# Binder replacements on the gamma-aminobutyric acid receptor-associated protein

Target, gamma-aminobutyric acid receptor-associated protein: MKFVYKEEHPFEKRRSEGEKIRKKYPDRVPVIVEKAPKARIGDLDKKKYLVPSDLTVGQFYFLIRKRIHLRAEDALFFFVNNVIPPTSATMGQLYQEHHEEDFFLYIAYSDESVYGL

Starting binder, a nanobody: QVQLQESGGGLVQAGGSLRLSCAASGRTVSDFDVGWFRQAPGKEREFVAAIRSGSGSTYDADSVKGRFAISRDNAKNTVYLQMNSLKPEDTAVYYCAAVDRYRYGGGIRVDQYWGQGTQVTVSS

Co-folded model of the target and the binder:
């Protein structure tokens, strides 16, 4: 999956920042959230989030829905490494399984159940 | 919950054809968005084709457009991927996946279910 954050920030800077965040805030995880390509859905005003490890994916899902002003009937899907994470998982579990070598977790969102549609 | 079983993979020469099957059990397959994905060694899993729940609208990745076709047979509770004009770069493990979106306990739940995968090998 492609992320604008990676294009705008060199790997060495991202890794240094991600490592510092994890050491300073061991009960939180740094997450980059971006709209998937071709998605017909609202934009987020920021990409970087520091979230509690015990926050569920479902709770983060609700937070993102509110930030992009989705109605109850509007579809929203998250993608991590091209798969939809279960809403019952915690952000800490998702981070442990899927964080990249820069110590960030990358999540794309879309109105479609397939990334890039 | 739904269980998915892929079949139909194998060895085929370039230019050949295969049809993959994704048989669903436990739930009706037309209730899900169903997709085919593939993963070659050392590469990320990539989207191939999808069929939307209910309507049956289909979508194809650019890399397979005009060569692969996804379809659904509701009587057999099965989704198919017809693969024509196969190329060595189509060599991968192919997975089907089903996406369910539903309300439970006052909240929205999203679950994705995967098959075990079937190997497709295209020789030159």
């Amino acid at each position: 999956m492609k992320f604008v954050y990676k294009e705008e920030h060199p790997f060495e800077k991202r890794r240094s920042e991600g490592e510092k965040i994890r050491k300073k805030y061991p009960d939180r995880v740094p997450v980059i959230v971006e709209k998937a390509p071709k998605a017909r859905i609202g934009d987020l005003d920021k990409k970087k989030y520091l979230v509690p490890s015990d926050l569920t994916v479902g709770q983060f899902y609700f937070l993102i829905r509110k930030r992009i002003h989705l109605r109850a009937e509007d579809a929203l899907f998250f993608f991590v490494n091209n798969v939809i994470p279960p809403t019952s998982a915690t952000m800490g579990q998702l981070y442990q399984e899927h964080h990249e070598e820069d110590f960030f977790l990358y999540i794309a969102y879309s109105d479609e159940s397939v990334y890039g549609l | 919950q739904v269980q998915l079983q892929e079949s139909g993979g194998g060895l085929v020469q370039a230019g050949g054809s295969l049809r993959l099957s994704c048989a669903a059990s436990g739930r009706t397959v037309s209730d899900f968005d169903v997709g085919w994905f593939r993963q070659a060694p050392g590469k990320e899993r990539e989207f191939v084709a999808a069929i939307r729940s209910g309507s049956g609208s289909t979508y194809d990745a650019d890399s397979v457009k005009g060569r692969f076709a996804i379809s659904r047979d509701n009587a057999k509770n099965t989704v198919y991927l017809q693969m024509n004009s196969l190329k060595p770069e189509d060599t991968a493990v192919y997975y089907c996946a089903a996406v369910d979106r539903y309300r439970y306990g006052g909240g929205i739940r999203v679950d994705q279910y995967w098959g075990q995968g079937t190997q497709v090998t295209v020789s030159s």

Every structure and every effect described here is computed; nothing has been measured in a binding experiment.

## 1. V99I

Q: V99 lies in the binder's CDR3 and rests against the target's F77, I84 and S113. The replacement is V99I, which adds one carbon to an already greasy side chain. What happens to predicted binding?

A: It becomes far weaker, so the starting design stays the current lead. The model finds no placement of I99 that it trusts, so there are no new contacts to read. A likely reason is size: the space beside F77 and I84 may have no room for the extra carbon.

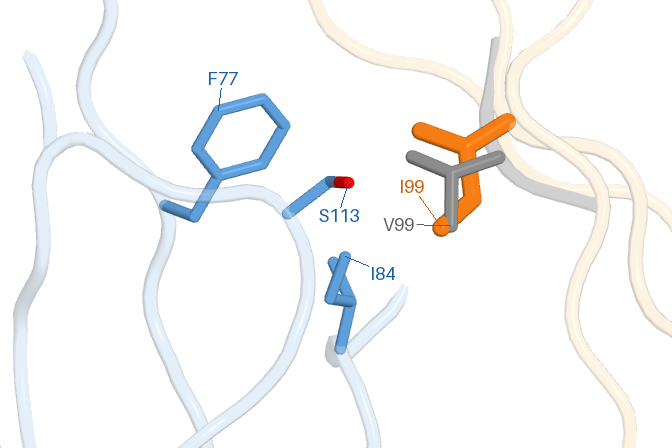
V99I beside the target's F77, I84 and S113, with the old side chain in gray, the new one in orange and the target's residues in blue. These views use one predicted model apiece and draw its polar contacts as dashes; the text counts only contacts that most of the models share.

## 2. I108Q

Q: I108, also in CDR3, makes only slight contact with the target's Y61, R65, A72 and T87. The replacement I108Q swaps a greasy side chain for a polar one of similar length. Does the mutant gain or lose?

A: Predicted binding is stronger, and I108Q is carried forward. Q108 now lies against the target's F62, and the whole pose shifts. The binder's R101 gains a salt bridge with the target's E112, while V110 loses its contact with I84. Probably a polar side chain suits this mixed surface, where an arginine sits among greasy residues, better than isoleucine does.

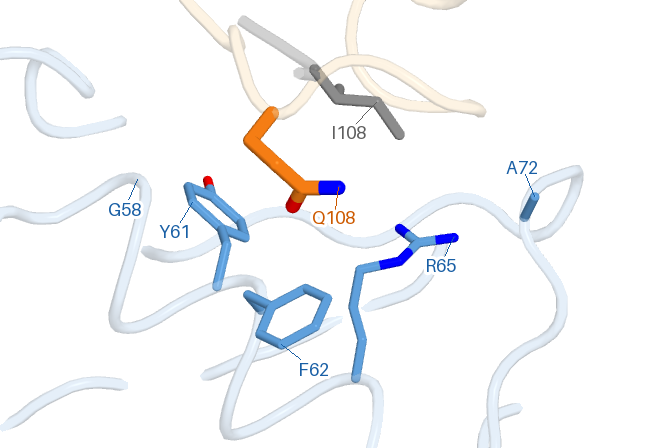
I108Q near the target's G58, Y61, F62, R65 and A72.

## 3. A50K

Q: A50 sits in CDR2 and only grazes the target's V114. The replacement A50K puts a long, positively charged side chain there. How does the mutant compare with the current lead?

A: The mutant takes over as the current lead, with stronger predicted binding. K50 forms a salt bridge with the target's E112, hydrogen-bonds to S113 and lies along V114. The pose moves again: the binder's R101 gives up its own salt bridge with E112 and ends near the target's R65, a like charge. R103 gains a hydrogen bond to the backbone of A72, and D111 loses one to the backbone of T87. The simplest inference is charge: a lysine suits a spot facing a glutamate.

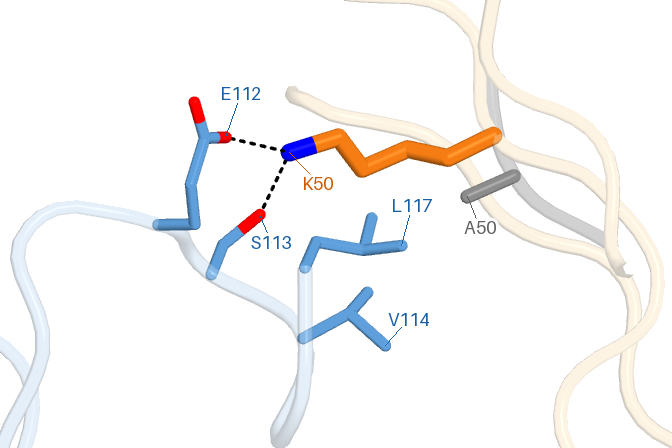
A50K near the target's E112, S113, V114 and L117.

## 4. G106P

Q: G106, in CDR3, has no side chain and just reaches the target's F62. The replacement G106P brings in a rigid ring. Is the extra surface worth having?

A: Not by this prediction: binding is weaker, and G106 stays. P106 does rest against F62, and D111 regains its hydrogen bond to the backbone of T87. However, R103 loses its hydrogen bond to the backbone of A72, R101 leaves A75, and D33 comes near E112, a like charge. Proline's stiffness may keep the loop from holding its other contacts.

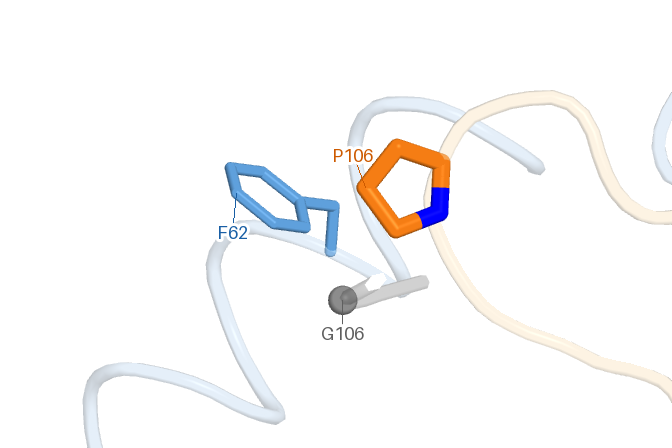
G106P near the target's F62, with the old binder laid onto the new pose.

## 5. Y59N, R101Q, G106Y and Q112T

Q: Four replacements arrive together. In CDR2, Y59 lies against the target's L117 and becomes asparagine. The other three are in CDR3. R101 touches A75 and F77 but sits near the like-charged R65, and becomes glutamine. G106, which just reaches F62, becomes tyrosine. Q112, which touches I84 and hydrogen-bonds to its backbone, becomes threonine. What is the net effect?

A: Predicted binding is stronger, and all four are carried forward. N59 keeps the contact with L117, and Q101 keeps F77 while losing A75. Y106 spreads over F62, R65 and K66, whereas T112 is left with only a light touch on I84. Elsewhere, R103 gains a hydrogen bond to the backbone of E73 and contact with D74, though it now lies near R65. The broad reach of Y106 and the removal of a positive charge near R65 are both plausible contributors, but the group cannot say which replacement matters.

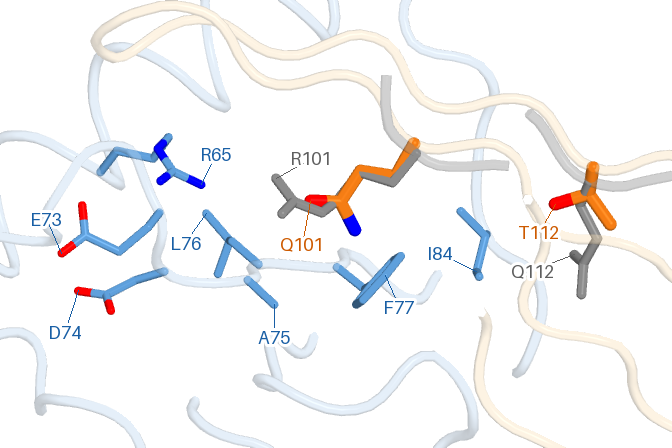
R101Q and Q112T near the target's R65, E73, D74, A75, L76, F77 and I84.

## 6. Y106F

Q: In the current lead, Y106 rests against the target's F62, R65 and K66. The replacement Y106F keeps the aromatic ring and removes only the hydroxyl. Can phenylalanine do the same job?

A: Predicted binding is far weaker, so Y106 stays. The pose shifts, leaving F106 with slight contact to the target's Q59 and F62. R103 loses the backbone of E73 and its contact with D74, and V110 loses a backbone-to-backbone hydrogen bond with T87. The polar hydroxyl seems to matter beside R65 and K66, although the lead shows no hydrogen bond from Y106 that would explain how.

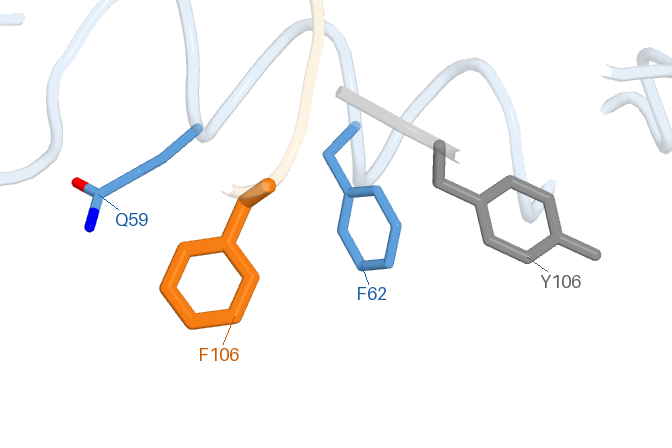
Y106F near the target's Q59 and F62, with the old binder laid onto the new pose.

## 7. R52S

Q: R52, in CDR2, forms a salt bridge with the target's E112. The replacement R52S removes both the charge and the reach. How much does that cost?

A: Almost nothing: predicted binding is about the same, and the current lead keeps R52. S52 makes no lasting contact with the target. Since K50 also forms a salt bridge with E112, the arginine may be largely redundant.

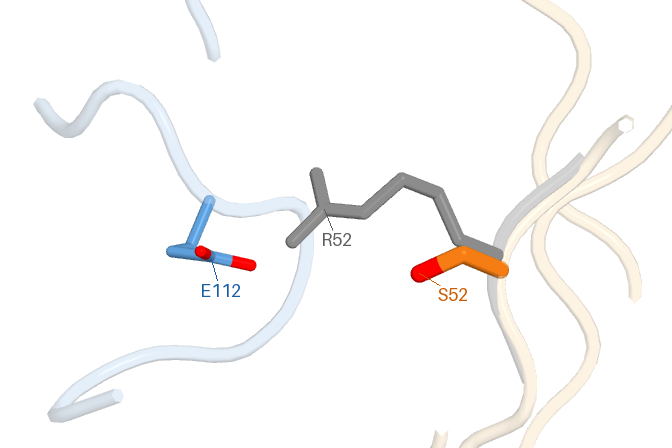
R52S near the target's E112.

## 8. V110T

Q: V110, in CDR3, lies against the target's Y61, F77 and T87, and its backbone hydrogen-bonds to T87, including once backbone to backbone. The replacement V110T has nearly the same shape but carries a hydroxyl. Does the mutant hold up?

A: Predicted binding is weaker, and V110 stays. T110 keeps F77 and one backbone hydrogen bond to T87, but loses its contact with Y61 and the backbone-to-backbone bond. K50 also loses S113, and R103 trades E73 and D74 for contact with R65 and A72. A polar group is probably a poor match for the greasy surface around F77.

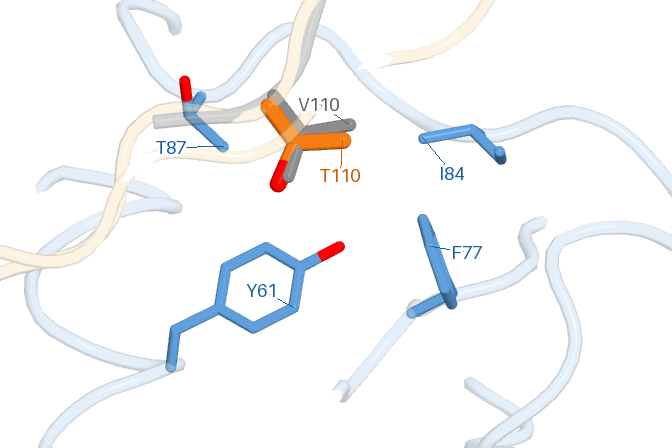
V110T near the target's Y61, F77, I84 and T87.

## 9. Q108L

Q: In the current lead, Q108 touches the target's Y61 and hydrogen-bonds both to R65 and to the backbone of L76. The replacement Q108L is similar in size but cannot hydrogen-bond through its side chain. What follows?

A: The mutant's predicted binding is far weaker, and Q108 stays. L108 still rests against Y61, but both hydrogen bonds are gone. V110 gains I84, while R103 loses E73 and D74 and Y106 loses R65. The lost hydrogen bonds are the likeliest reason.

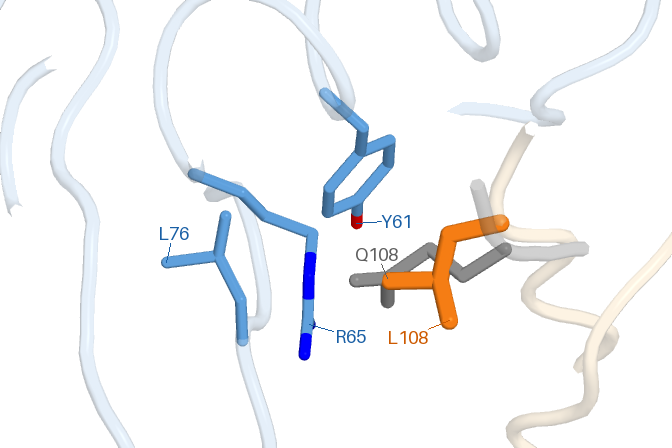
Q108L near the target's Y61, R65 and L76.

## 10. Y106K

Q: Y106 spans the target's F62, R65 and K66. The replacement Y106K trades the aromatic ring for a flexible, positively charged chain. Does length make up for the ring?

A: It does not; predicted binding is weaker and the current lead stands. K106 keeps only F62. R103 loses its hydrogen bonds to the backbones of A72 and E73 and its contact with D74, picking up R65 and A72 side contacts instead, while Q108 gains a backbone-to-backbone bond with G58. Repulsion from the target's positive R65 and K66 is a reasonable explanation.

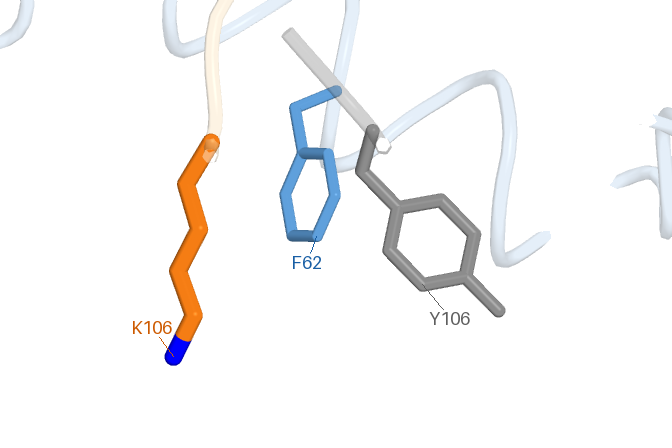
Y106K near the target's F62, with the old binder laid onto the new pose.

## 11. R103S

Q: R103, in CDR3, hydrogen-bonds to the backbones of the target's A72 and E73 and lies against D74, despite sitting near the like-charged R65. The replacement R103S is short and neutral. Does relieving the like charge help?

A: Predicted binding is far weaker, so R103 stays. The model offers no trustworthy placement for S103. Serine is probably too short to replace the arginine's contacts, and their loss seems to outweigh any relief near R65.

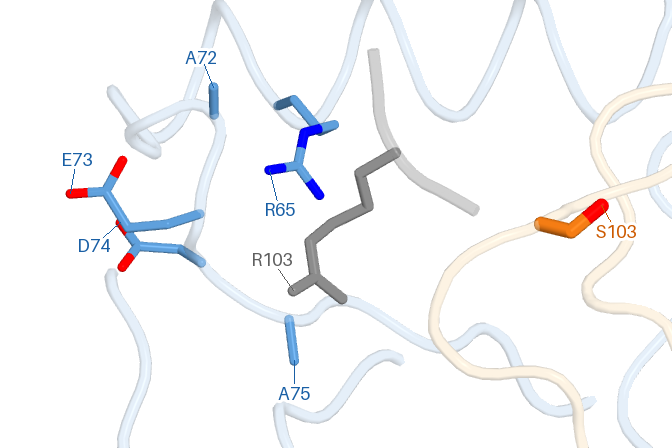
R103S near the target's R65, A72, E73, D74 and A75, with the mutant laid onto the earlier design's pose.

## 12. Q108M

Q: Q108 again, with its contact to Y61 and its hydrogen bonds to R65 and the backbone of L76. The replacement Q108M is about as long and flexible as glutamine but lacks the amide. Is shape enough?

A: Predicted binding is far weaker, and Q108 stays. M108 touches Y61 and R65 and gains a backbone-to-backbone hydrogen bond with G58, yet both side-chain hydrogen bonds disappear. K50 loses S113, R103 loses the backbone of A72, and R52 drifts near the target's like-charged R40. The missing amide is the likely cause, since length is nearly unchanged.

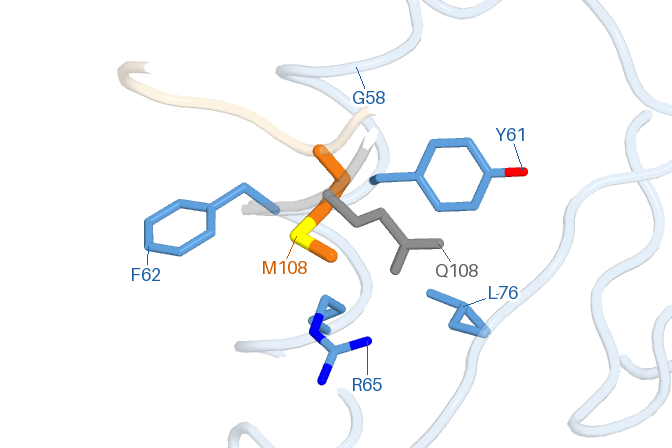
Q108M near the target's G58, Y61, F62, R65 and L76.

## 13. D33S, Y106E, D111G and T112Y

Q: Another group of four. D33, in CDR1, touches the target's S113 and hydrogen-bonds to it; it becomes serine. In CDR3, Y106, resting against F62, R65 and K66, becomes glutamate; D111, just reaching P86, becomes glycine; and T112, just reaching I84, becomes tyrosine. What is the combined effect?

A: Predicted binding is far weaker, and none of the four is kept. The model has no reliable placement for any of the new residues, so the contacts cannot explain the loss or divide the blame.

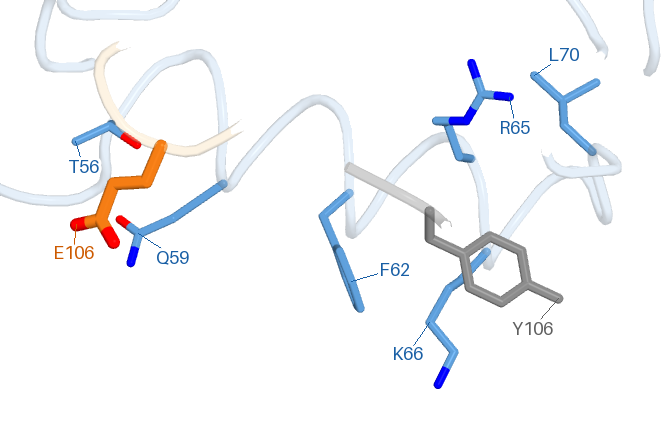
Y106E near the target's T56, Q59, F62, R65, K66 and L70, with the mutant laid onto the earlier design's pose.

## 14. G105D

Q: G105, in CDR3, lightly meets the target's R65 and A72. The replacement G105D places a negative charge near a positive one. Does the pairing pay off?

A: Predicted binding is far weaker, and G105 stays. No dependable pose emerges for D105, so no salt bridge can be claimed. The loop may need glycine's small size or flexibility here.

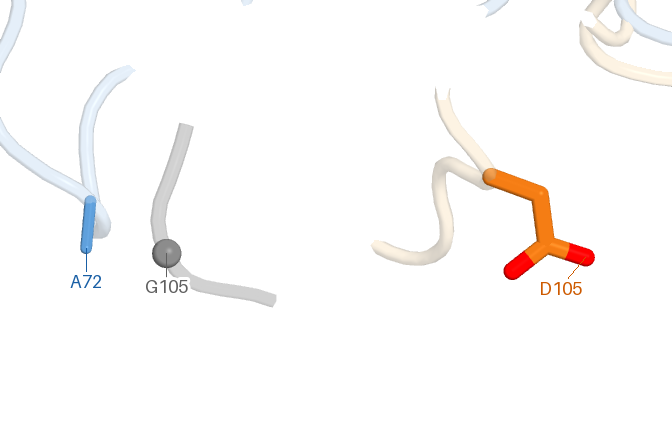
G105D near the target's A72, with the mutant laid onto the earlier design's pose.

## 15. G105K, Y106R, R109K and V110A

Q: Four CDR3 replacements come together. G105, lightly meeting R65 and A72, becomes lysine. Y106, against F62, R65 and K66, becomes arginine. R109, with a slight touch on T87, becomes lysine. V110, against Y61, F77 and T87 with backbone hydrogen bonds to T87, becomes alanine. How does the mutant fare?

A: Predicted binding is far weaker, and the current lead is unchanged. K105 touches A75 and its backbone hydrogen-bonds to R65, but R106 only grazes A72, K109 only grazes T87, and A110 keeps just one backbone hydrogen bond to T87. R103 also loses its hydrogen bonds to the backbones of A72 and E73. Added positive charge near R65 and lost greasy surface at 110 could both contribute, but the shares cannot be separated.

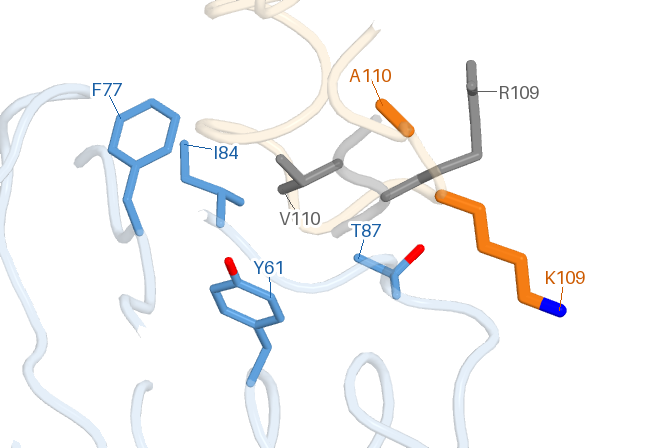
V110A and R109K near the target's Y61, F77, I84 and T87.

## The final design and what this target wants

The best design overall is the mutant from trial 5, carrying A50K, Y59N, R101Q, G106Y, I108Q and Q112T. Its predicted binding is far stronger than the starting design's.

Final binder: QVQLQESGGGLVQAGGSLRLSCAASGRTVSDFDVGWFRQAPGKEREFVAKIRSGSGSTNDADSVKGRFAISRDNAKNTVYLQMNSLKPEDTAVYYCAAVDQYRYGYGQRVDTYWGQGTQVTVSS

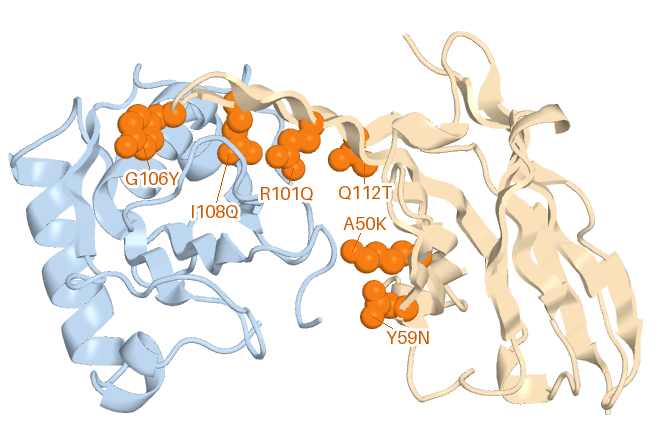
The whole final complex, with the target in pale blue, the binder in pale orange and the side chains that differ from the start as orange spheres.

The predictions favor a binder whose CDR3 does most of the work. Position 106 wants tyrosine, against F62, R65 and K66: phenylalanine, lysine and, from glycine, proline all do worse, while glutamate and arginine fail only within groups. Position 108 wants glutamine, which can hydrogen-bond to R65 and the backbone of L76; isoleucine, leucine and methionine are all poorer. Position 103 wants a long arginine reaching the backbones of A72 and E73, even with R65 nearby.

Against the greasy surface of F77 and its neighbors, the predictions favor valine at both 99 and 110. Isoleucine is worse at 99 and threonine at 110; alanine at 110 is tested only in a group. Position 105 is best left as glycine, since aspartate alone fails and lysine fails in company.

In CDR2, a lysine at 50 suits E112 and S113, while R52 appears dispensable once that lysine is present. N59, Q101 and T112 belong to a successful group, but their separate worth is unknown, as is that of D33, whose only replacement came in a failing group.

What to avoid, then, is extra bulk at 99, greasy side chains at 108, a polar group at 110, and lysine in place of the tyrosine near R65 and K66.